Binding a mixed polar and nonpolar surface on a DUF91 protein

A surface that mixes charged and greasy side chains makes conflicting demands on a partner. Nonpolar groups gain from being covered, while charged and polar groups give up water on burial and need new partners in return. The site considered here, on a DUF91 domain-containing protein from Desulfonatronum, sets leucines and a phenylalanine among arginines, serines and an aspartate.

The target sequence is MTEYVEGKLLFRFTHGVTVCKYDDTKFYRSTMLRVEGTKAVDFMAVRPGSGAPGDLLLIEVKDLSGHESRNRQRLLSGRLVSEVVQKVRDSLSGLIAARRWDVPELRPFARALFHRDHSPRIQVILFLEERKSASQLFPYKRRLADQIQLLNNKLRPFRAEGKIFNSKTLPSSYGIRTTRRTQNTND

The starting design, an 89-residue minibinder, is MKNYDKDFDKIKLLIKEQNLKKLRKVLKKFVKKIMKNAKKKDREEIVLDFKAYLERLFNNSDASPEIKKRLKKLFKEIVKFAKKEAKKD

A model of the two together, with the target as the first chain:
């Protein structure tokens, strides 16, 4: 069981899931950030496969609880999805670099991306936590469907599949559990 | 909350068909409809939400650069129209 804190959320990955907090890795911080403006997803993970490398998971966490008004336009406009796709693009570039440098910490994720004998499957998970959508124009379900469509349209060049979940909808089959921390150290 | 699903589907279809002339007319009617249905105090927020919606439609469009340029210009015009409608009694 591997645990990570992301803002006010605690993420727990079950045994068998290979995971790193990519934006905290020495490689990202020391090497990739030398290219100004290089972004990163929060987590990279590989799930166990049946005799083959499992899917590569790229996970971005957006906890907008209590900040929905400030982020309303990002949610409605699709800018949030575009930000996620930029992070995915840059993180894939990071895996290319990690492969070329043979970075041990990132080796499992680079292998999942570049395994020649199996069709690599890349899943991009936007973990989007929000209390309620209050738009009078857009019911939550309609906005979410549009965001999923936009995410997948933008991920098509990478042959990646996009999914959007929250703490209530994240399938247990991913081997990821989330809880909200009640203490805020930034007060 | 009013259901605008049919309006959204029609707008998406007209963008796909690149029928900008009819799209202009439909968008103006939609703006009047949403402003009529909204309380006066909510209209400024609805304009912002509508602007964001047009931005999303633009970003999700696969149209050529030439068509996207025309679409952007149309959307700017429609946002100005929406702001004007929001100020009406």
């Amino acid at each position: 069981m591997t645990e990570y804190v992301e803002g006010k959320l605690l993420f727990r990955f079950t045994h068998g899931v290979t995971v790193c907090k990519y934006d905290d890795t020495k490689f990202y911080r020391s090497t990739m950030l030398r290219v100004e403006g290089t972004k990163a997803v929060d987590f990279m993970a590989v799930r166990p496969g049946s005799g083959a490398p499992g899917d590569l998971l790229l996970i971005e966490v957006k906890d907008l609880s209590g900040h929905e008004s400030r982020n309303r336009q990002r949610l409605l406009s699709g800018r949030l999805v575009s930000e996620v796709v930029q992070k995915v693009r840059d993180s894939l570039s990071g895996l290319i670099a990690a492969r070329r440098w043979d970075v041990p910490e990132l080796r499992p994720f680079a292998r999942a991306l570049f395994h020649r004998d199996h069709s690599p499957r890349i899943q991009v998970i936007l973990f989007l936590e929000e209390r309620k959508s209050a738009s009078q124009l857009f019911p939550y379900k309609r906005r979410l469907a549009d965001q999923i469509q936009l995410l997948n349209n933008k991920l098509r060049p990478f042959r990646a599949e996009g999914k959007i979940f929250n703490s209530k909808t994240l399938p247990s089959s991913y081997g990821i559990r989330t809880t909200r921390r009640t203490q805020n150290t930034n007060d | 909350m009013k259901n605008y699903d049919k309006d959204f589907d029609k707008i998406k279809l007209l963008i796909k068909e690149q029928n900008l002339k009819k799209l202009r007319k439909v968008l103006k009617k939609f703006v009047k409809k949403i402003m009529k249905n909204a309380k006066k105090k909510d209209r400024e927020e609805i304009v912002l939400d509508f602007k964001a919606y047009l931005e999303r439609l633009f970003n999700n469009s696969d149209a050529s650069p030439e068509i996207k340029k025309r679409l952007k210009k149309l959307f700017k015009e429609i946002v100005k129209f929406a702001k004007k409608e929001a100020k009406k009694d």

Every structure and every effect on binding described here is computed, not measured.

The binder's third helix lies across the target's helical residues Arg72, Gln73, Leu76 and Ser77, and also reaches Asp146 and Leu150. Its first helix faces the target's Arg142, and all three helices meet a target loop bearing Leu137 and Phe138. Each mutant is made from, and compared with, the best design so far, called the template. Mutations are always in the binder.

Changing isoleucine 34 to valine and leucine 48 to lysine leaves predicted binding about the same. Val34, in the second helix, still rests against the target's Leu137 despite being a carbon shorter. Lys48, in the third, lies more fully against the target's Gln73 than leucine does, to no evident benefit. The template is unchanged.

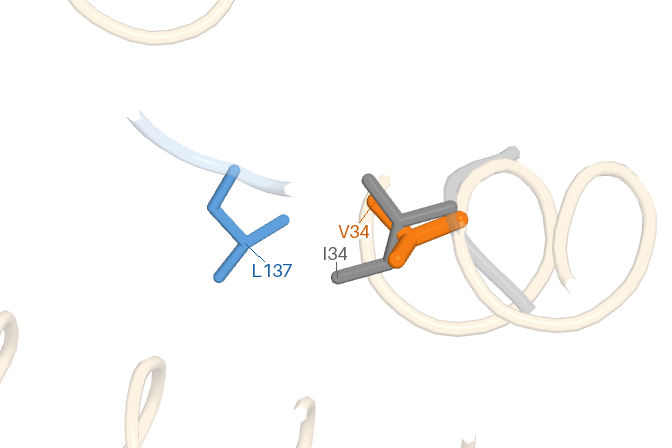
Isoleucine 34 to valine beside the target's Leu137, with the old side chain gray, the new one orange and target residues blue. Throughout, dashed lines are the polar contacts of just the one model drawn; the text goes by what most predictions agree on, which may be fewer bonds.

A mutant combining aspartate 5 to serine, alanine 52 to valine and arginine 56 to asparagine is predicted to bind much more weakly. Ser5 cannot keep the salt bridge to the target's Arg142, nor Asn56 the one to its Asp146. Val52 meets the same target residues as alanine, Leu76 and Ser77, but the binder's nearby Glu55 loses its hold on Ser77 and Arg79. Lost charge pairs and added bulk may both contribute.

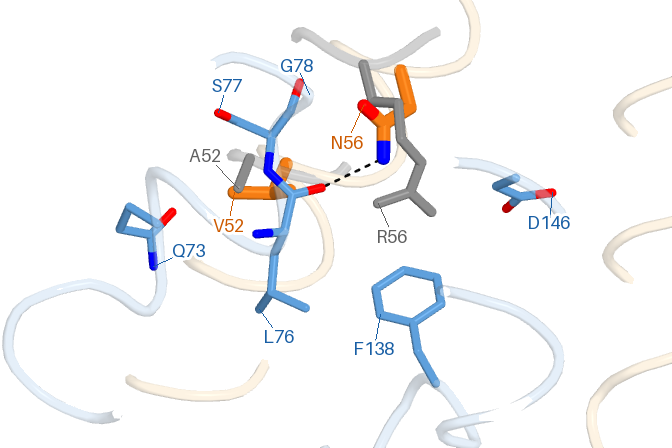
Arginine 56 to asparagine and alanine 52 to valine, with the target's Leu76, Ser77 and Asp146.

With alanine 38 to leucine and alanine 52 to valine, the design is predicted to bind far more weakly, and no reliable arrangement of the complex emerges. In the template, Ala38 sits in a loop with no lasting target contact, whereas Ala52 lies against the target's Leu76 and Ser77. Crowding at 52 is plausible, though Leu38 could also disturb the binder's fold.

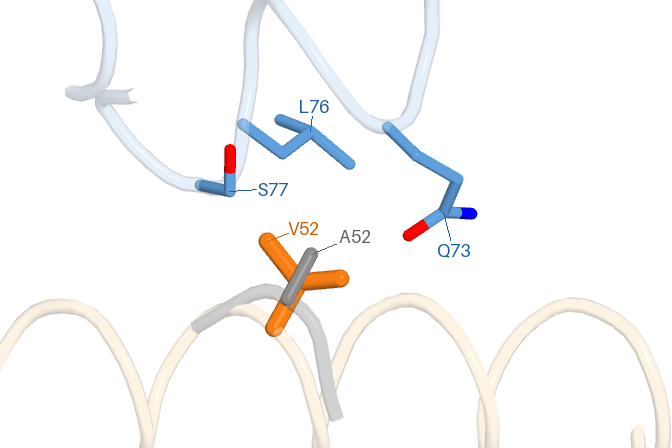
Alanine 52 to valine near the target's Gln73, Leu76 and Ser77.

Leucine 48 to valine, alanine 52 to threonine and asparagine 60 to lysine give a mutant predicted to bind more weakly. Val48, like leucine, only grazes the target. Lys60 gives up asparagine's hydrogen bond to the target's Asn153 and its contact with Leu150. Thr52 keeps alanine's neighbors, but the binder's Glu55 again comes away from the target, and its Asp9 loses a salt bridge to Arg142.

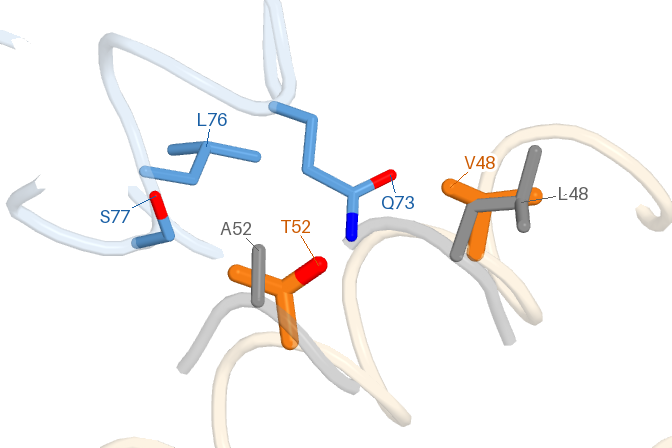
Alanine 52 to threonine and leucine 48 to valine, with the target's Gln73, Leu76 and Ser77.

The pairing of phenylalanine 8 to methionine with alanine 52 to threonine is also predicted to bind more weakly. Met8, in the first helix, keeps the target's Leu137 and Phe138 but not Arg142. Thr52 adds a hydrogen bond to the target's Gln73, yet the binder's Glu55 disengages and its Arg56 loses a backbone hydrogen bond to Ser77. A branched side chain at 52 may be nudging this stretch of helix off the surface.

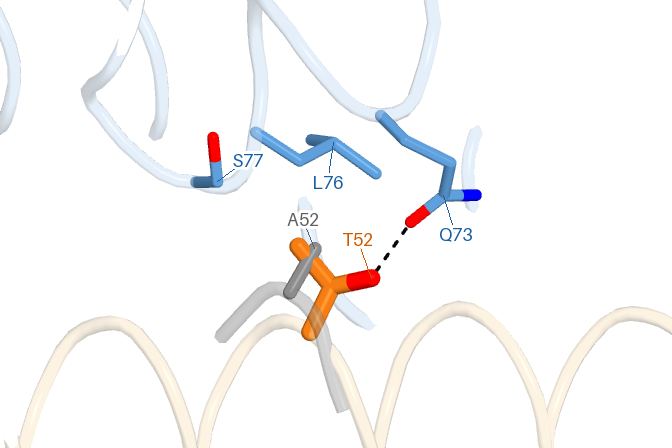
Alanine 52 to threonine beside the target's Gln73, Leu76 and Ser77.

When phenylalanine 8 goes to alanine and isoleucine 46 to glutamate, the design is predicted to bind more weakly. Ala8 no longer reaches the target's Leu137, and Glu46 loses isoleucine's contact with Gln136. The binder's Asp42 and Asp49 also lose hydrogen bonds to that target loop. Both mutations remove nonpolar surface here, and new contacts elsewhere apparently do not compensate.

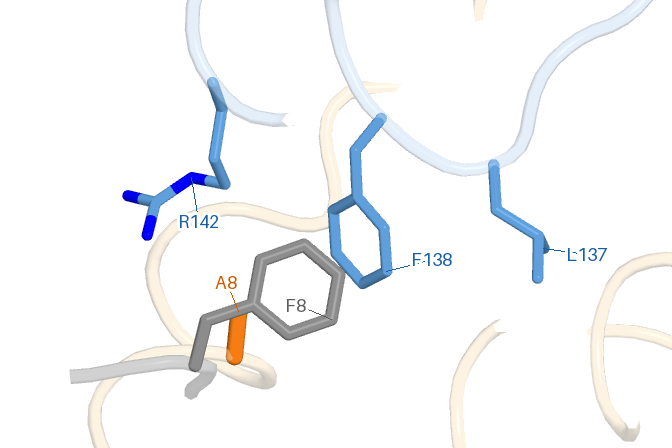
Phenylalanine 8 to alanine, with the target's Leu137, Phe138 and Arg142.

Methionine 1 to phenylalanine, together with isoleucine 34 to leucine, makes little difference to predicted binding. Phe1, at the binder's tip, keeps the target's Gln136 but loses Pro139. Leu34 covers the target's Leu137 as isoleucine and valine do, which suggests that the exact shape of this aliphatic group matters little. Neither mutation is kept.

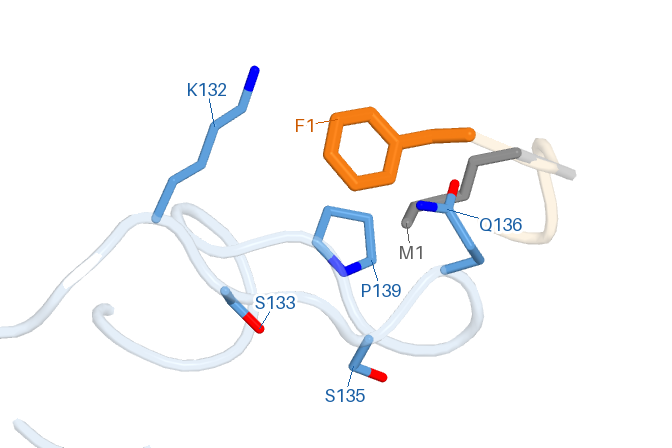
Methionine 1 to phenylalanine near the target's Gln136 and Pro139.

A mutant carrying phenylalanine 50 to glutamate and alanine 52 to lysine is predicted to bind much more weakly, with no dependable model of the complex. Phe50 only brushes the target's Leu137 in the template and may mainly support the binder's own core, where a charge would be costly. Lys52 would have to fit a long, charged chain where a methyl group meets the target's Leu76 and Ser77.

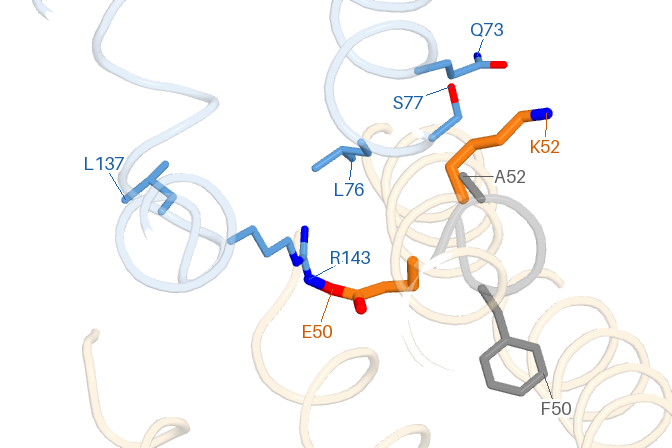
Alanine 52 to lysine and phenylalanine 50 to glutamate, with the target's Leu76, Ser77 and Leu137.

Three mutations together, aspartate 5 to tyrosine, aspartate 42 to leucine and aspartate 49 to tryptophan, yield a design predicted to bind far more weakly. Its placement is too uncertain to show new contacts, but the old ones are instructive. On the target, Asp5 pairs with Arg142, Asp42 hydrogen-bonds to Gln136, and Asp49 joins Arg72, Gln73 and Ser135. Bulky, uncharged replacements probably cannot satisfy these polar partners.

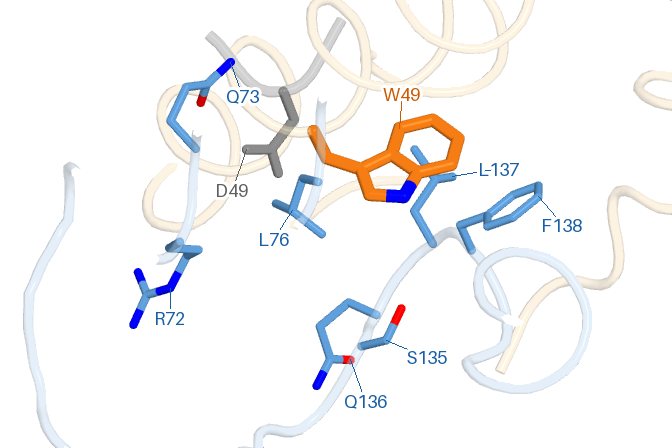
Aspartate 49 to tryptophan among the target's Arg72, Gln73, Leu76 and Ser135.

With leucine 48 to alanine and arginine 56 to leucine, the mutant is predicted to bind more tightly. Position 48 remains marginal to the interface. Leu56 loses arginine's salt bridge to the target's Asp146 and its hydrogen bond to the Leu76 backbone, but keeps the backbone bond to Ser77 and lies against Ser77 and Asp146. A compact nonpolar group may cost less to bury here than a flexible, charged one, although Ala48, which favors helices, could also help. This mutant becomes the template.

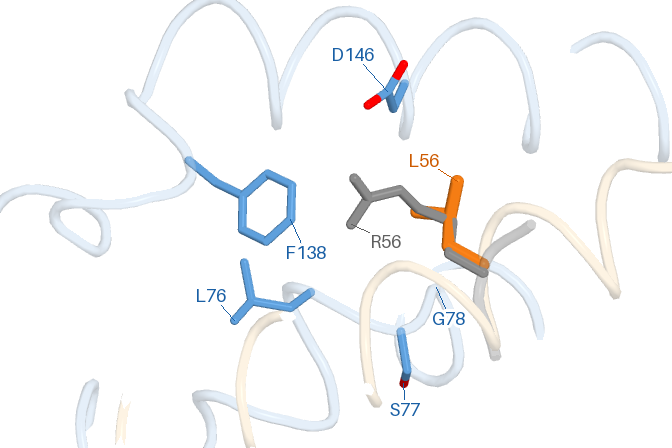
Arginine 56 to leucine, with the target's Leu76, Ser77 and Asp146.

Combining aspartate 9 to valine, aspartate 49 to phenylalanine and asparagine 59 to isoleucine gives a design predicted to bind much more weakly. Val9 abandons the target's Arg142, and Ile59 stays peripheral. Phe49 spreads across the target's Arg72, Gln73, Leu76, Ser135 and Phe138, but without aspartate's salt bridge or hydrogen bond. Covering polar groups while leaving them unpaired is a likely penalty.

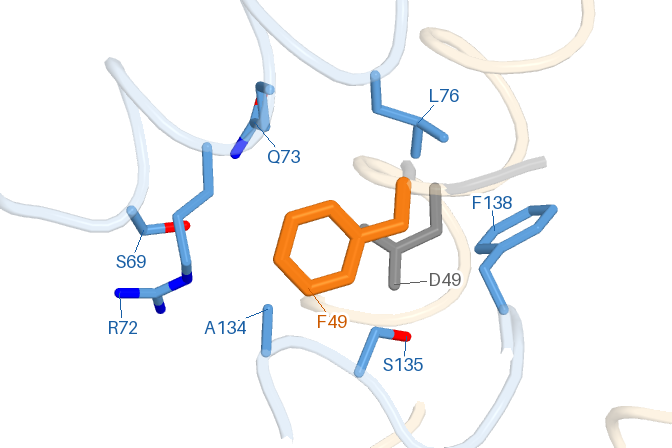
Aspartate 49 to phenylalanine among the target's Arg72, Gln73, Leu76, Ser135 and Phe138.

The mutant with aspartate 5 to methionine, alanine 52 to leucine and leucine 56 to tyrosine is predicted to bind more weakly. Met5 forfeits the salt bridge to the target's Arg142. Leu52 extends to the target's Gln73, and Tyr56 reaches Leu150 and hydrogen-bonds to the Asp146 backbone. Meanwhile the binder's Met1 and Glu45 lose packing, so the larger side chains may gain contact at the expense of overall fit.

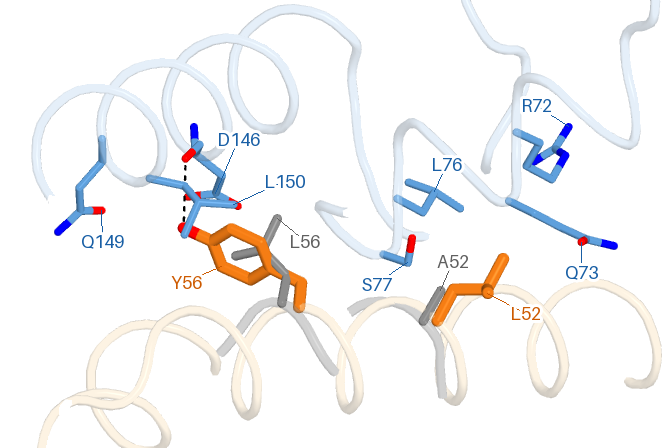
Leucine 56 to tyrosine and alanine 52 to leucine, with the target's Gln73, Ser77, Asp146 and Leu150.

Aspartate 5 to valine and tyrosine 53 to lysine leave predicted binding essentially level. Val5 trades its salt bridge for nonpolar contact with the target's Pro139 and Arg142. Lys53 still touches the target's Phe138, and adds a salt bridge to Asp146 and a hydrogen bond to the Leu137 backbone, while the binder's Phe8 loses contact with Phe138 and Arg142. Gains and losses may cancel, and the template stays.

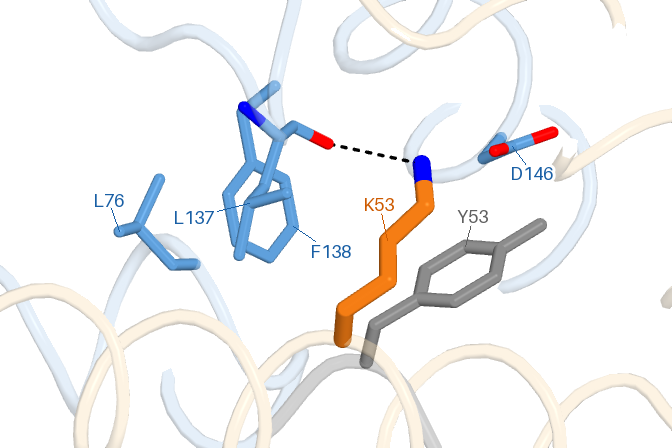
Tyrosine 53 to lysine, with the target's Leu137, Phe138 and Asp146.

Changing phenylalanine 8 to leucine, lysine 22 to glutamate and isoleucine 46 to histidine produces a mutant predicted to bind more tightly. Leu8 preserves contact with the target's Phe138 and Arg142. His46 settles against the target's Leu137, which isoleucine hardly reaches in the current template, and the binder's Tyr53 gains a hydrogen bond to Asp146. Glu22 has no persistent target contact. A closer fit around the loop is plausible, but no single mutation can be credited. All three pass into the template.

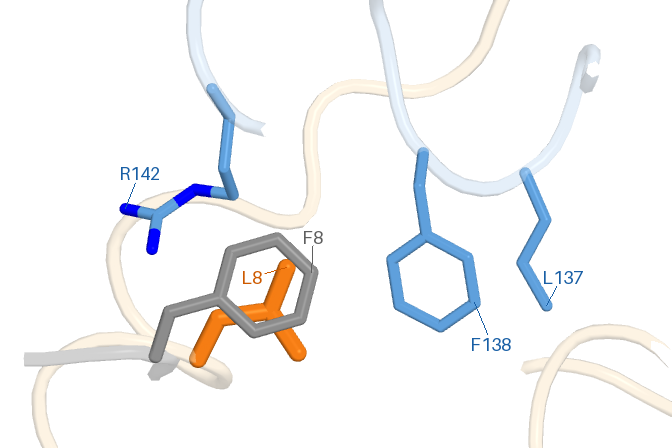
Phenylalanine 8 to leucine, with the target's Leu137, Phe138 and Arg142.

A mutant with isoleucine 34 to valine, aspartate 42 to lysine and asparagine 59 to aspartate is predicted to bind about as tightly as the template. Val34 again keeps the target's Leu137. Position 42 no longer holds the target in this template, which may explain why reversing its charge is tolerated. Asp59 moves onto the target's Leu150, while the binder's Glu55 leaves Ser77. These mutations are not retained.

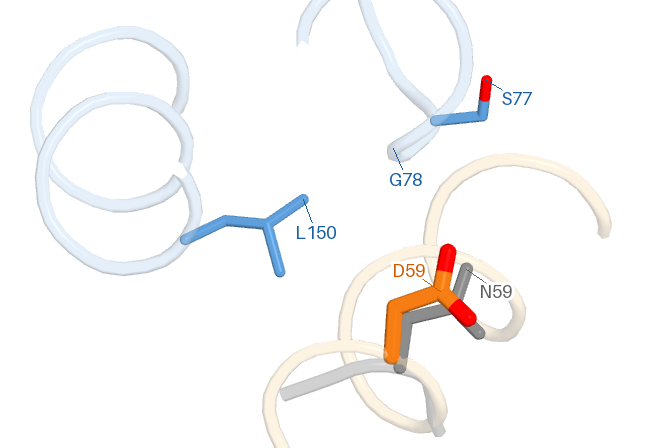
Asparagine 59 to aspartate near the target's Ser77 and Leu150.

The best design therefore carries Leu8, Glu22, His46, Ala48 and Leu56. It has a confidently modelled interface and is predicted to bind much more tightly than the starting design.

Its sequence is MKNYDKDLDKIKLLIKEQNLKELRKVLKKFVKKIMKNAKKKDREEHVADFKAYLELLFNNSDASPEIKKRLKKLFKEIVKFAKKEAKKD

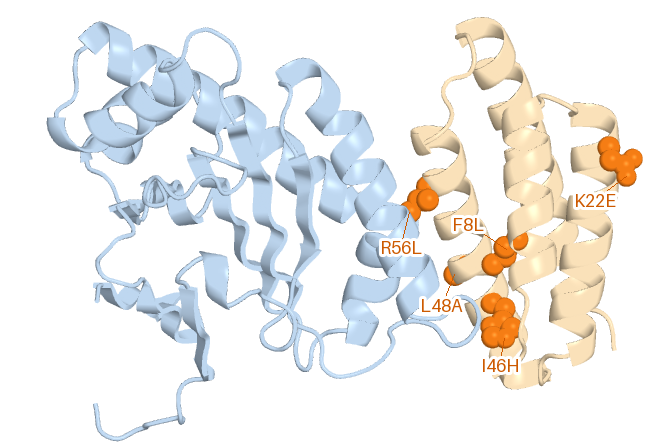
The whole final complex, with the target pale blue, the binder pale orange and side chains that differ from the start as orange spheres.

The predictions favor a binder that answers the target's arginines with carboxylates: Asp49 and Glu45 for Arg72, and Asp9 and Asp5 for Arg142, although Asp5 can be exchanged in at least one setting. The binder's Asp49 also hydrogen-bonds to the target's Gln73 and Ser135, its Lys12 and Tyr53 engage Asp146, and its Asn60 pairs with Asn153. Beside these polar links, moderate packing is preferred: leucine at binder position 56 against the target's Leu76 and Ser77, leucine at 8 against Phe138, and histidine at 46 with an aliphatic residue at 34 against Leu137.

Position 52 appears to need a small side chain, since every mutant that enlarges the alanine is predicted to bind more weakly. The predictions also discourage aromatic residues at 49 and, less clearly, a charge at 50. Because mutations always come in groups, each of these preferences is an inference, but together they favor close fit and satisfied polar groups over added bulk.